The target was a fimbrial protein from Pseudomonadota.

Target sequence: MPALAPSHCSSRVSAWDLKKENVTQQDFSLDIRCDGMNPTTKPAVKIYFAGNSPRDGMLLTDGQGQAGMAQGVGVALTDSNGADLPFAKEQALTTTWTSSGTNTELYRFRGKARYVASGSEVKAGRADATLTYILQYN

Starting minibinder, the first reference: QRESESSVRDSKGVTVTVVLRSRPVAVDDDDDDDPPEIIPQQTLRVKDDGTAVGTLRLFAKEPLRLRKRQ

In silico complex, binder last:
Amino acid sequence: MPALAPSHCSSRVSAWDLKKENVTQQDFSLDIRCDGMNPTTKPAVKIYFAGNSPRDGMLLTDGQGQAGMAQGVGVALTDSNGADLPFAKEQALTTTWTSSGTNTELYRFRGKARYVASGSEVKAGRADATLTYILQYN
Amino acid sequence: QRESESSVRDSKGVTVTVVLRSRPVAVDDDDDDDPPEIIPQQTLRVKDDGTAVGTLRLFAKEPLRLRKRQ
Repeated sequence: MPALAPSHCSSRVSAWDLKKENVTQQDFSLDIRCDGMNPTTKPAVKIYFAGNSPRDGMLLTDGQGQAGMAQGVGVALTDSNGADLPFAKEQALTTTWTSSGTNTELYRFRGKARYVASGSEVKAGRADATLTYILQYN
Repeated sequence: QRESESSVRDSKGVTVTVVLRSRPVAVDDDDDDDPPEIIPQQTLRVKDDGTAVGTLRLFAKEPLRLRKRQ
């Protein structure tokens, strides 16, 4: 059950606010601890994403078209600078190395998430989304 | 003589733990004094090609609602 993070992309958001992209944005970070690494070199760790995504920076909510589920809604995902998160390996972003320990390297990726209108008619409902992240070591 | 380029050794020699932290950006006065970081951890298997894959569930505690502006 490791994916049950209270990753809080919640807001009291109306269809009007979603289409105007004036909704509560949530900061998040992934703190990445790699054990068993050689401490003499801090290798780069890169990240990219996968999921039900029509374009970089957009993740559609699950189950659209089913009763009780939101429709016309996605999660806009950016890095801390506001650039859309990549959903392709070739555009993977470098995470920030933060510190070393004994056989341990620590990295961080910071992002931002908010609900947005995805282009179709918006309907209220449950707005769950599934985001896959892929870490690359070199 | 280091075998770090071996894909098998990399997958066995590295354990990845990922911790998600999150908080609202547009915060009213009651969110900032001590953010509740109940932080689920994921231990990921590093594959032979040097990648680790994890999954996050993004959700709202309550269903999204339509707001009547007009």

All structures and outcomes described here were computed from models of the interface, not measured.

The first variant was Val16→Glu, in the binder's second strand, where valine lay against target Cys34 and Tyr137. The swap was expected to hurt, and the reference was kept. The variant could not be placed reliably on the target, probably because a charged carboxylate suited this nonpolar patch poorly.

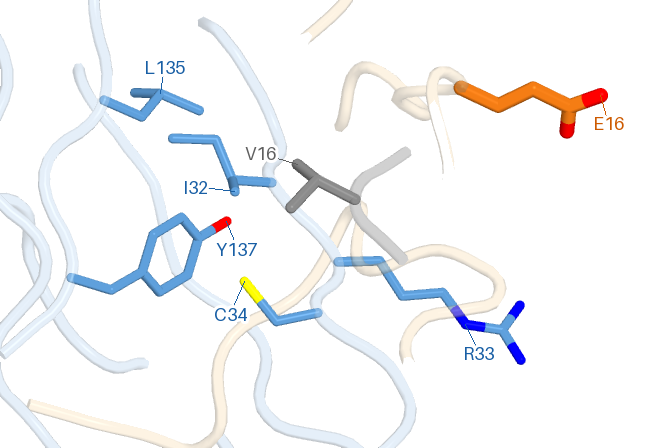
Val16→Glu overlaid on the reference pose, with the old side chain gray, the new one orange and target residues, including Cys34 and Tyr137, blue. Dashes in these pictures mark polar contacts in a single prediction; some don't hold up in repeat predictions, and the text doesn't count them.

Thr17→Ser changed the next residue, whose backbone was hydrogen-bonded to target Arg33. Predicted affinity stayed about the same, and the swap was not kept. Serine preserved the bond, which did not require threonine's methyl group. New contacts elsewhere, with target Trp16 and Lys19, brought no evident benefit.

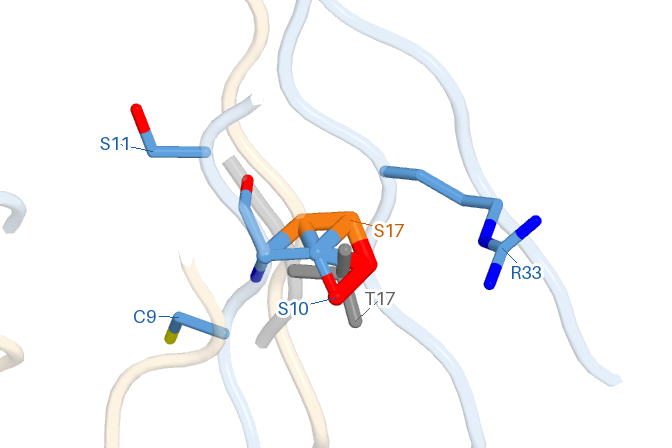
Thr17→Ser beside target Cys9, Ser10, Ser11 and Arg33.

In the fourth strand, Ala52→Val replaced a residue paired through its backbone with target Leu135. This was computed to be strongly favorable, and the variant became the reference. Valine kept the pairing and nestled against target Leu135 and Tyr137; its branched side chain, well suited to strands, likely filled space that alanine had left open. The pose shifted: binder Asp10 gained a hydrogen bond to target Tyr137 as binder Gly50 lost one, and binder Ile38 reached target Gln26.

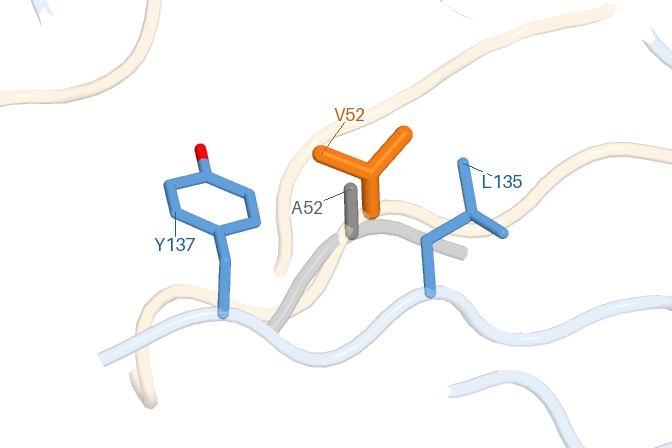
Ala52→Val with target Leu135 and Tyr137.

Ile38→Pro altered a loop residue resting on target Gln26 and Phe28. The swap was expected to reduce affinity and was dropped. Proline made no lasting target contact, and the binder moved, bringing its Phe59 against target Asp128. The short, rigid ring probably could not replace isoleucine's reach.

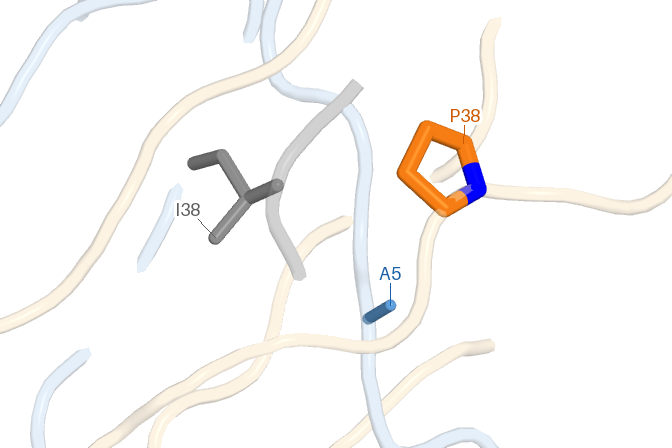
Ile38→Pro near target Ala5, with the old binder overlaid on the new pose.

Asp10→Asn removed the charge from a first-strand residue that touched target Tyr137 and hydrogen-bonded to it. The computed effect was neutral, so the reference stood. Asparagine had no steady partner, while binder Ser22 and Val25 gained hydrogen bonds to target Gln26 and Gln25, respectively. Either the original bond mattered little or these gains offset its loss.

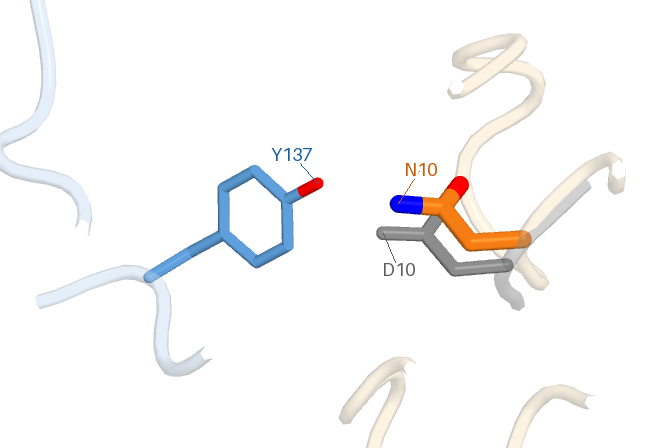
Asp10→Asn next to target Tyr137.

Ala60→Asn lay in a loop, where alanine sat against target Tyr115 and formed a backbone hydrogen bond with it. Little change in affinity was expected, and alanine stayed. In a shifted pose, asparagine only grazed target Asp128. Binder Ser22 and Val25 again gained hydrogen bonds, perhaps compensating.

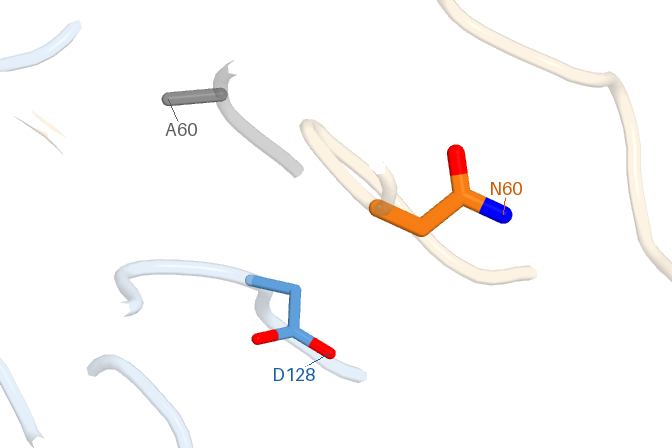
Ala60→Asn with target Asp128, the old binder superimposed on the new pose.

Asp30→Glu lengthened a loop residue with no persistent target contact. It was expected neither to help nor to hurt, and was set aside. Glutamate found no partner either, consistent with a position outside the interface.

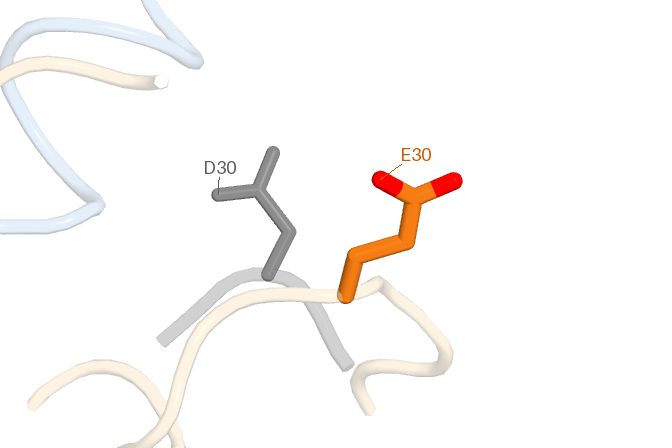
Asp30→Glu, with the old binder overlaid on the new pose and no target residue near enough to draw.

Arg67→Leu replaced a loop arginine that brushed target Ser14, Ala15, Leu18 and Lys19. The variant was computed to be on a par with the reference, which remained. Leucine skimmed target Val13, Ser14 and Ala15, apparently too lightly for its hydrophobicity to count.

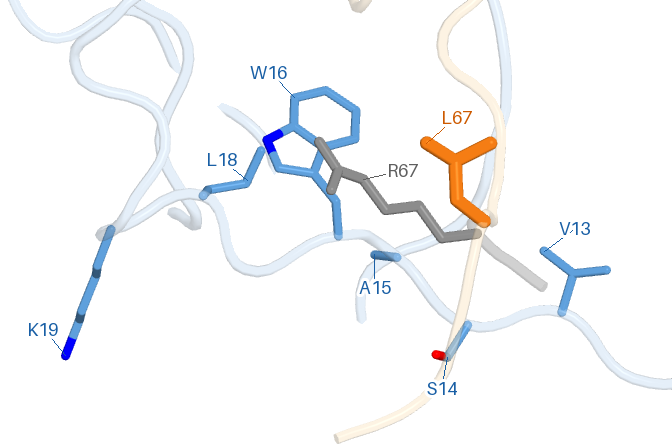
Arg67→Leu alongside target Val13 to Trp16, Leu18 and Lys19.

Back in the second strand came Arg21→Lys. Arginine paired with the backbone of target Ser29 and formed a salt bridge with target Asp31, close to the like charge of target Arg108. Expected affinity hardly moved, and arginine was retained. Lysine reproduced this arrangement and also leaned on Asp31, suggesting that either positive side chain served.

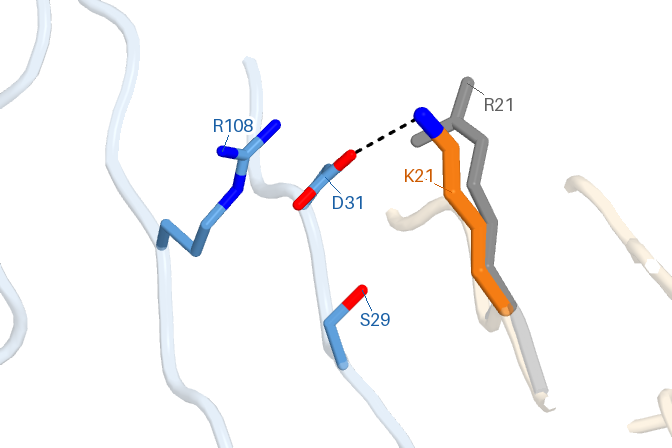
Arg21→Lys among target Ser29, Asp31 and Arg108.

Asp10→Phe put an aromatic ring in place of the aspartate bonded to target Tyr137. The swap was computed to be unfavorable and was discarded. Phenylalanine contacted target Cys34, Val45, Leu135, Gln136 and Tyr137, but the pose changed, separating binder Val16 from target Tyr137 and binder Ile38 from target Gln26. Accommodating the ring may have cost more than its contacts returned.

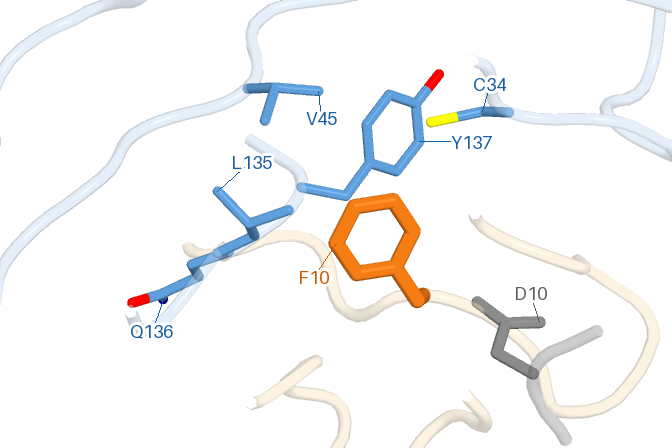
Asp10→Phe with target Cys34, Val45 and Leu135 to Tyr137, the old binder overlaid on the new pose.

Asp10→Arg reversed the charge at the same site beside target Tyr137. A large reduction in affinity was expected, and the reference held. Arginine made no stable contact, and the binder shifted. Its Ile38 and Leu58 lost packing with target Gln26 and Ala129, respectively, although its Gly50 regained the bond to target Tyr137 and its Phe59 met target Asp128. Since asparagine had been tolerated and phenylalanine had not, bulk seemed the likelier problem than loss of the acid, perhaps compounded here by positive charge.

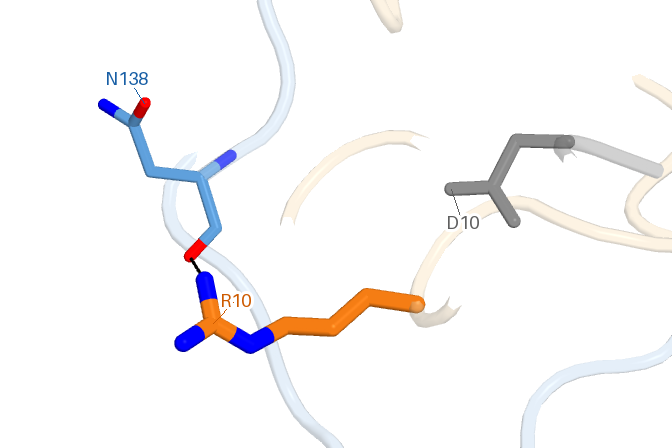
Asp10→Arg near target Asn138, with the old binder placed on the new pose.

Pro35→Ala changed a loop residue lying along target Thr24, Gln25 and Gln26. No appreciable effect was computed, and proline stayed. Alanine lost touch with Gln26, while binder Val25 paired with target Gln25 and binder Ser22 met target Phe28, possibly balancing the loss.

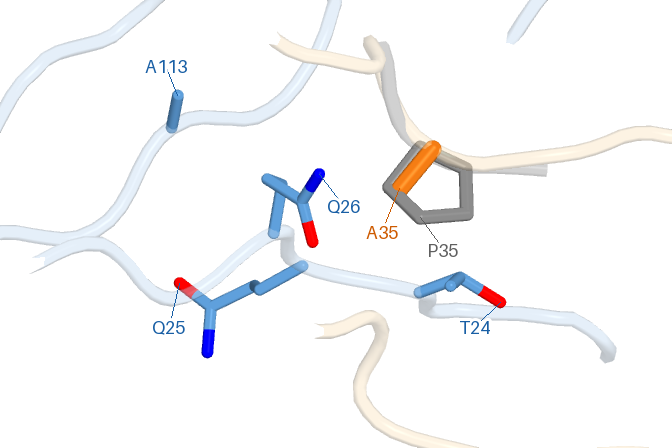
Pro35→Ala with target Thr24, Gln25, Gln26 and Ala113.

In the fourth strand, Arg57→Leu replaced a residue in marginal contact with target Ala129. Predicted affinity was essentially unchanged, and the swap was not adopted. Leucine settled against target Thr130, perhaps too polar a partner to reward it. Elsewhere, binder Pro36 gained a backbone hydrogen bond to target Gln26, and binder Arg65 approached the like-charged target Arg12.

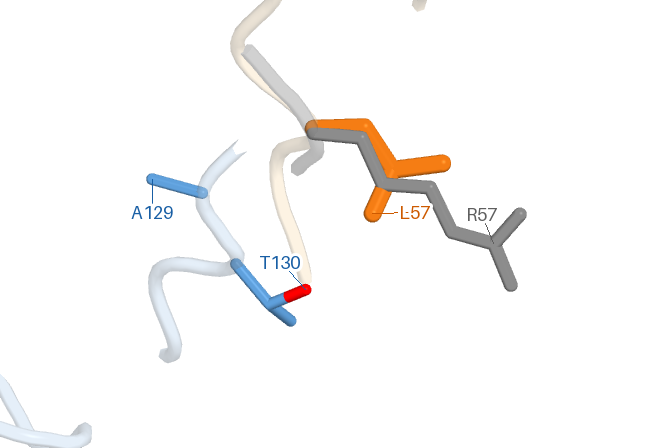
Arg57→Leu beside target Ala129 and Thr130.

Val18→Asp introduced an acid where the second strand met target Leu30 and Tyr133. This was expected to hurt badly, so valine remained. Modelling gave no dependable binding arrangement. The likely cause was the cost of stripping water from a charge among hydrophobic side chains, together with aspartate's low preference for strands.

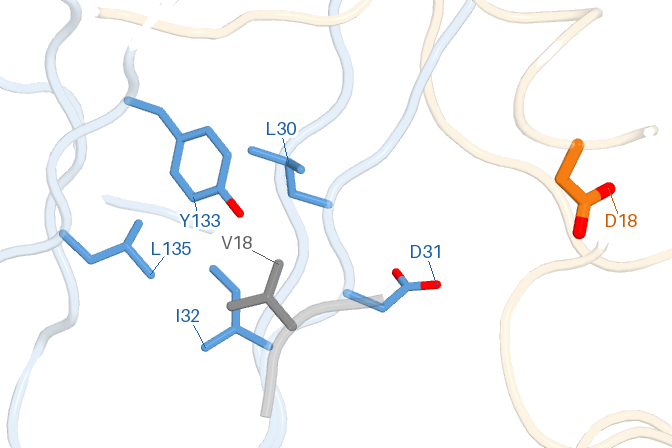
Val18→Asp overlaid on the reference pose, among target Leu30, Ile32, Tyr133 and Leu135.

Pro63→Ser exchanged a loop residue that contacted target Gly125 and Arg126. The outcome was computed to be neutral, leaving the reference in place. Serine touched only Gly125, and binder Arg57 picked up target Thr130. The proline ring appeared dispensable.

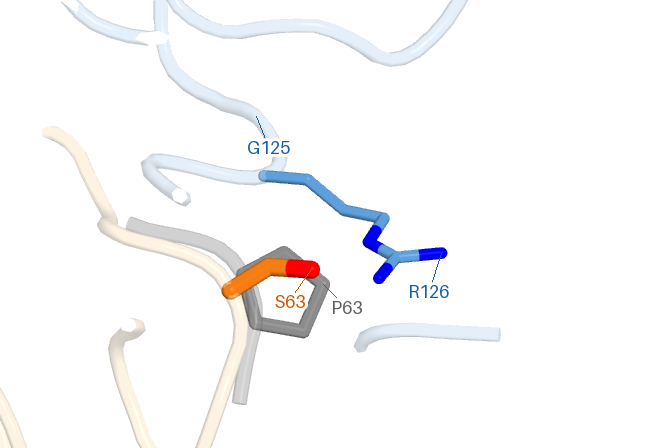
Pro63→Ser with target Gly125 and Arg126.

Gly54→Leu added a side chain where the fourth strand's backbone bonded to target Tyr133. It was computed to be highly unfavorable and was rejected. No trustworthy placement of the binder emerged. There may have been no room for leucine without prying the paired strands apart.

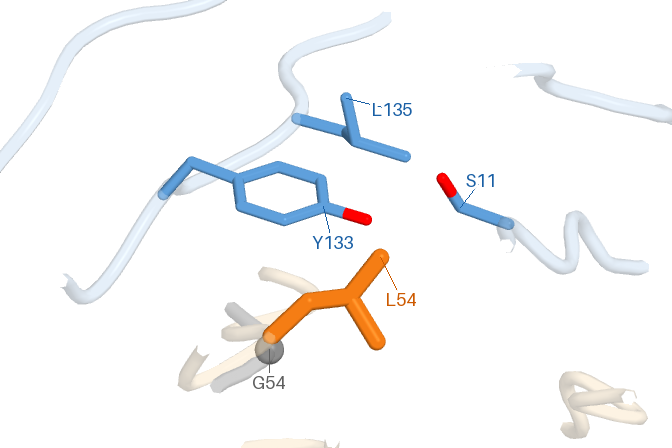
Gly54→Leu near target Ser11, Tyr133 and Leu135.

Pro40→Met changed a third-strand residue that had no consistent contact with the target. The swap was expected to enhance affinity, and this variant became the reference. Methionine reached target Phe28, which binder Leu20 no longer touched. Binder Val25 took over from Ile38 in resting on target Gln26, binder Phe59 met target Asp128, and binder Val16 left target Cys34. A flexible nonpolar chain probably suited the aromatic ring, though removing proline from a strand may also have contributed.

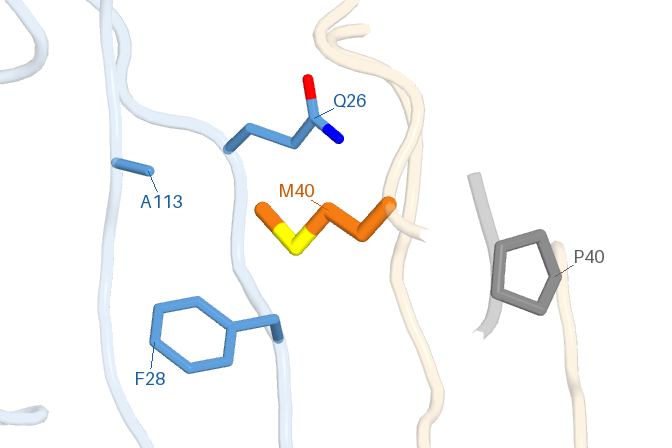
Pro40→Met with target Gln26, Phe28 and Ala113, the old binder overlaid on the new pose.

The best design overall carried Ala52→Val + Pro40→Met. It was computed to be far more favorable than the starting binder, and its interface was modelled with confidence.

Final sequence: QRESESSVRDSKGVTVTVVLRSRPVAVDDDDDDDPPEIIMQQTLRVKDDGTVVGTLRLFAKEPLRLRKRQ

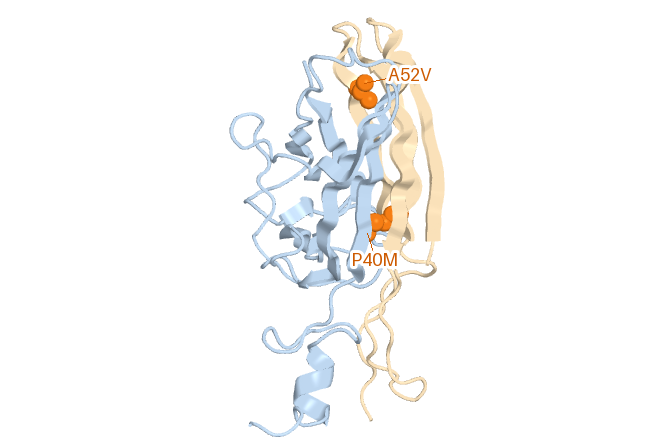
The final complex, with the target pale blue, the binder pale orange and binder Met40 and Val52 as orange spheres.

Taken together, the predictions favored a binder that paired its strands with two stretches of target backbone: the second strand with Asp27 to Asp35, and the fourth with Ala129 to Leu135. Nonpolar side chains accompanied this pairing. Binder Val16 lay on target Tyr137, binder Val18 on target Leu30 and Ile32, and binder Leu56, which was never varied, on target Leu131 and Tyr133. The gains came with further hydrophobic contact, from a branched valine at binder position 52 facing target Leu135 and Tyr137, and a methionine at position 40 facing target Phe28.

Elsewhere on the binder, the predictions preferred glycine to leucine at 54, isoleucine to proline at 38, and a small polar residue at 10, while accepting either arginine or lysine at 21. The swaps tried at 17, 30, 35, 57, 60, 63 and 67 made little difference. The changes to avoid were acids at 16 and 18, proline at 38, and bulky side chains at 10 and 54, even when the larger residue offered new contacts.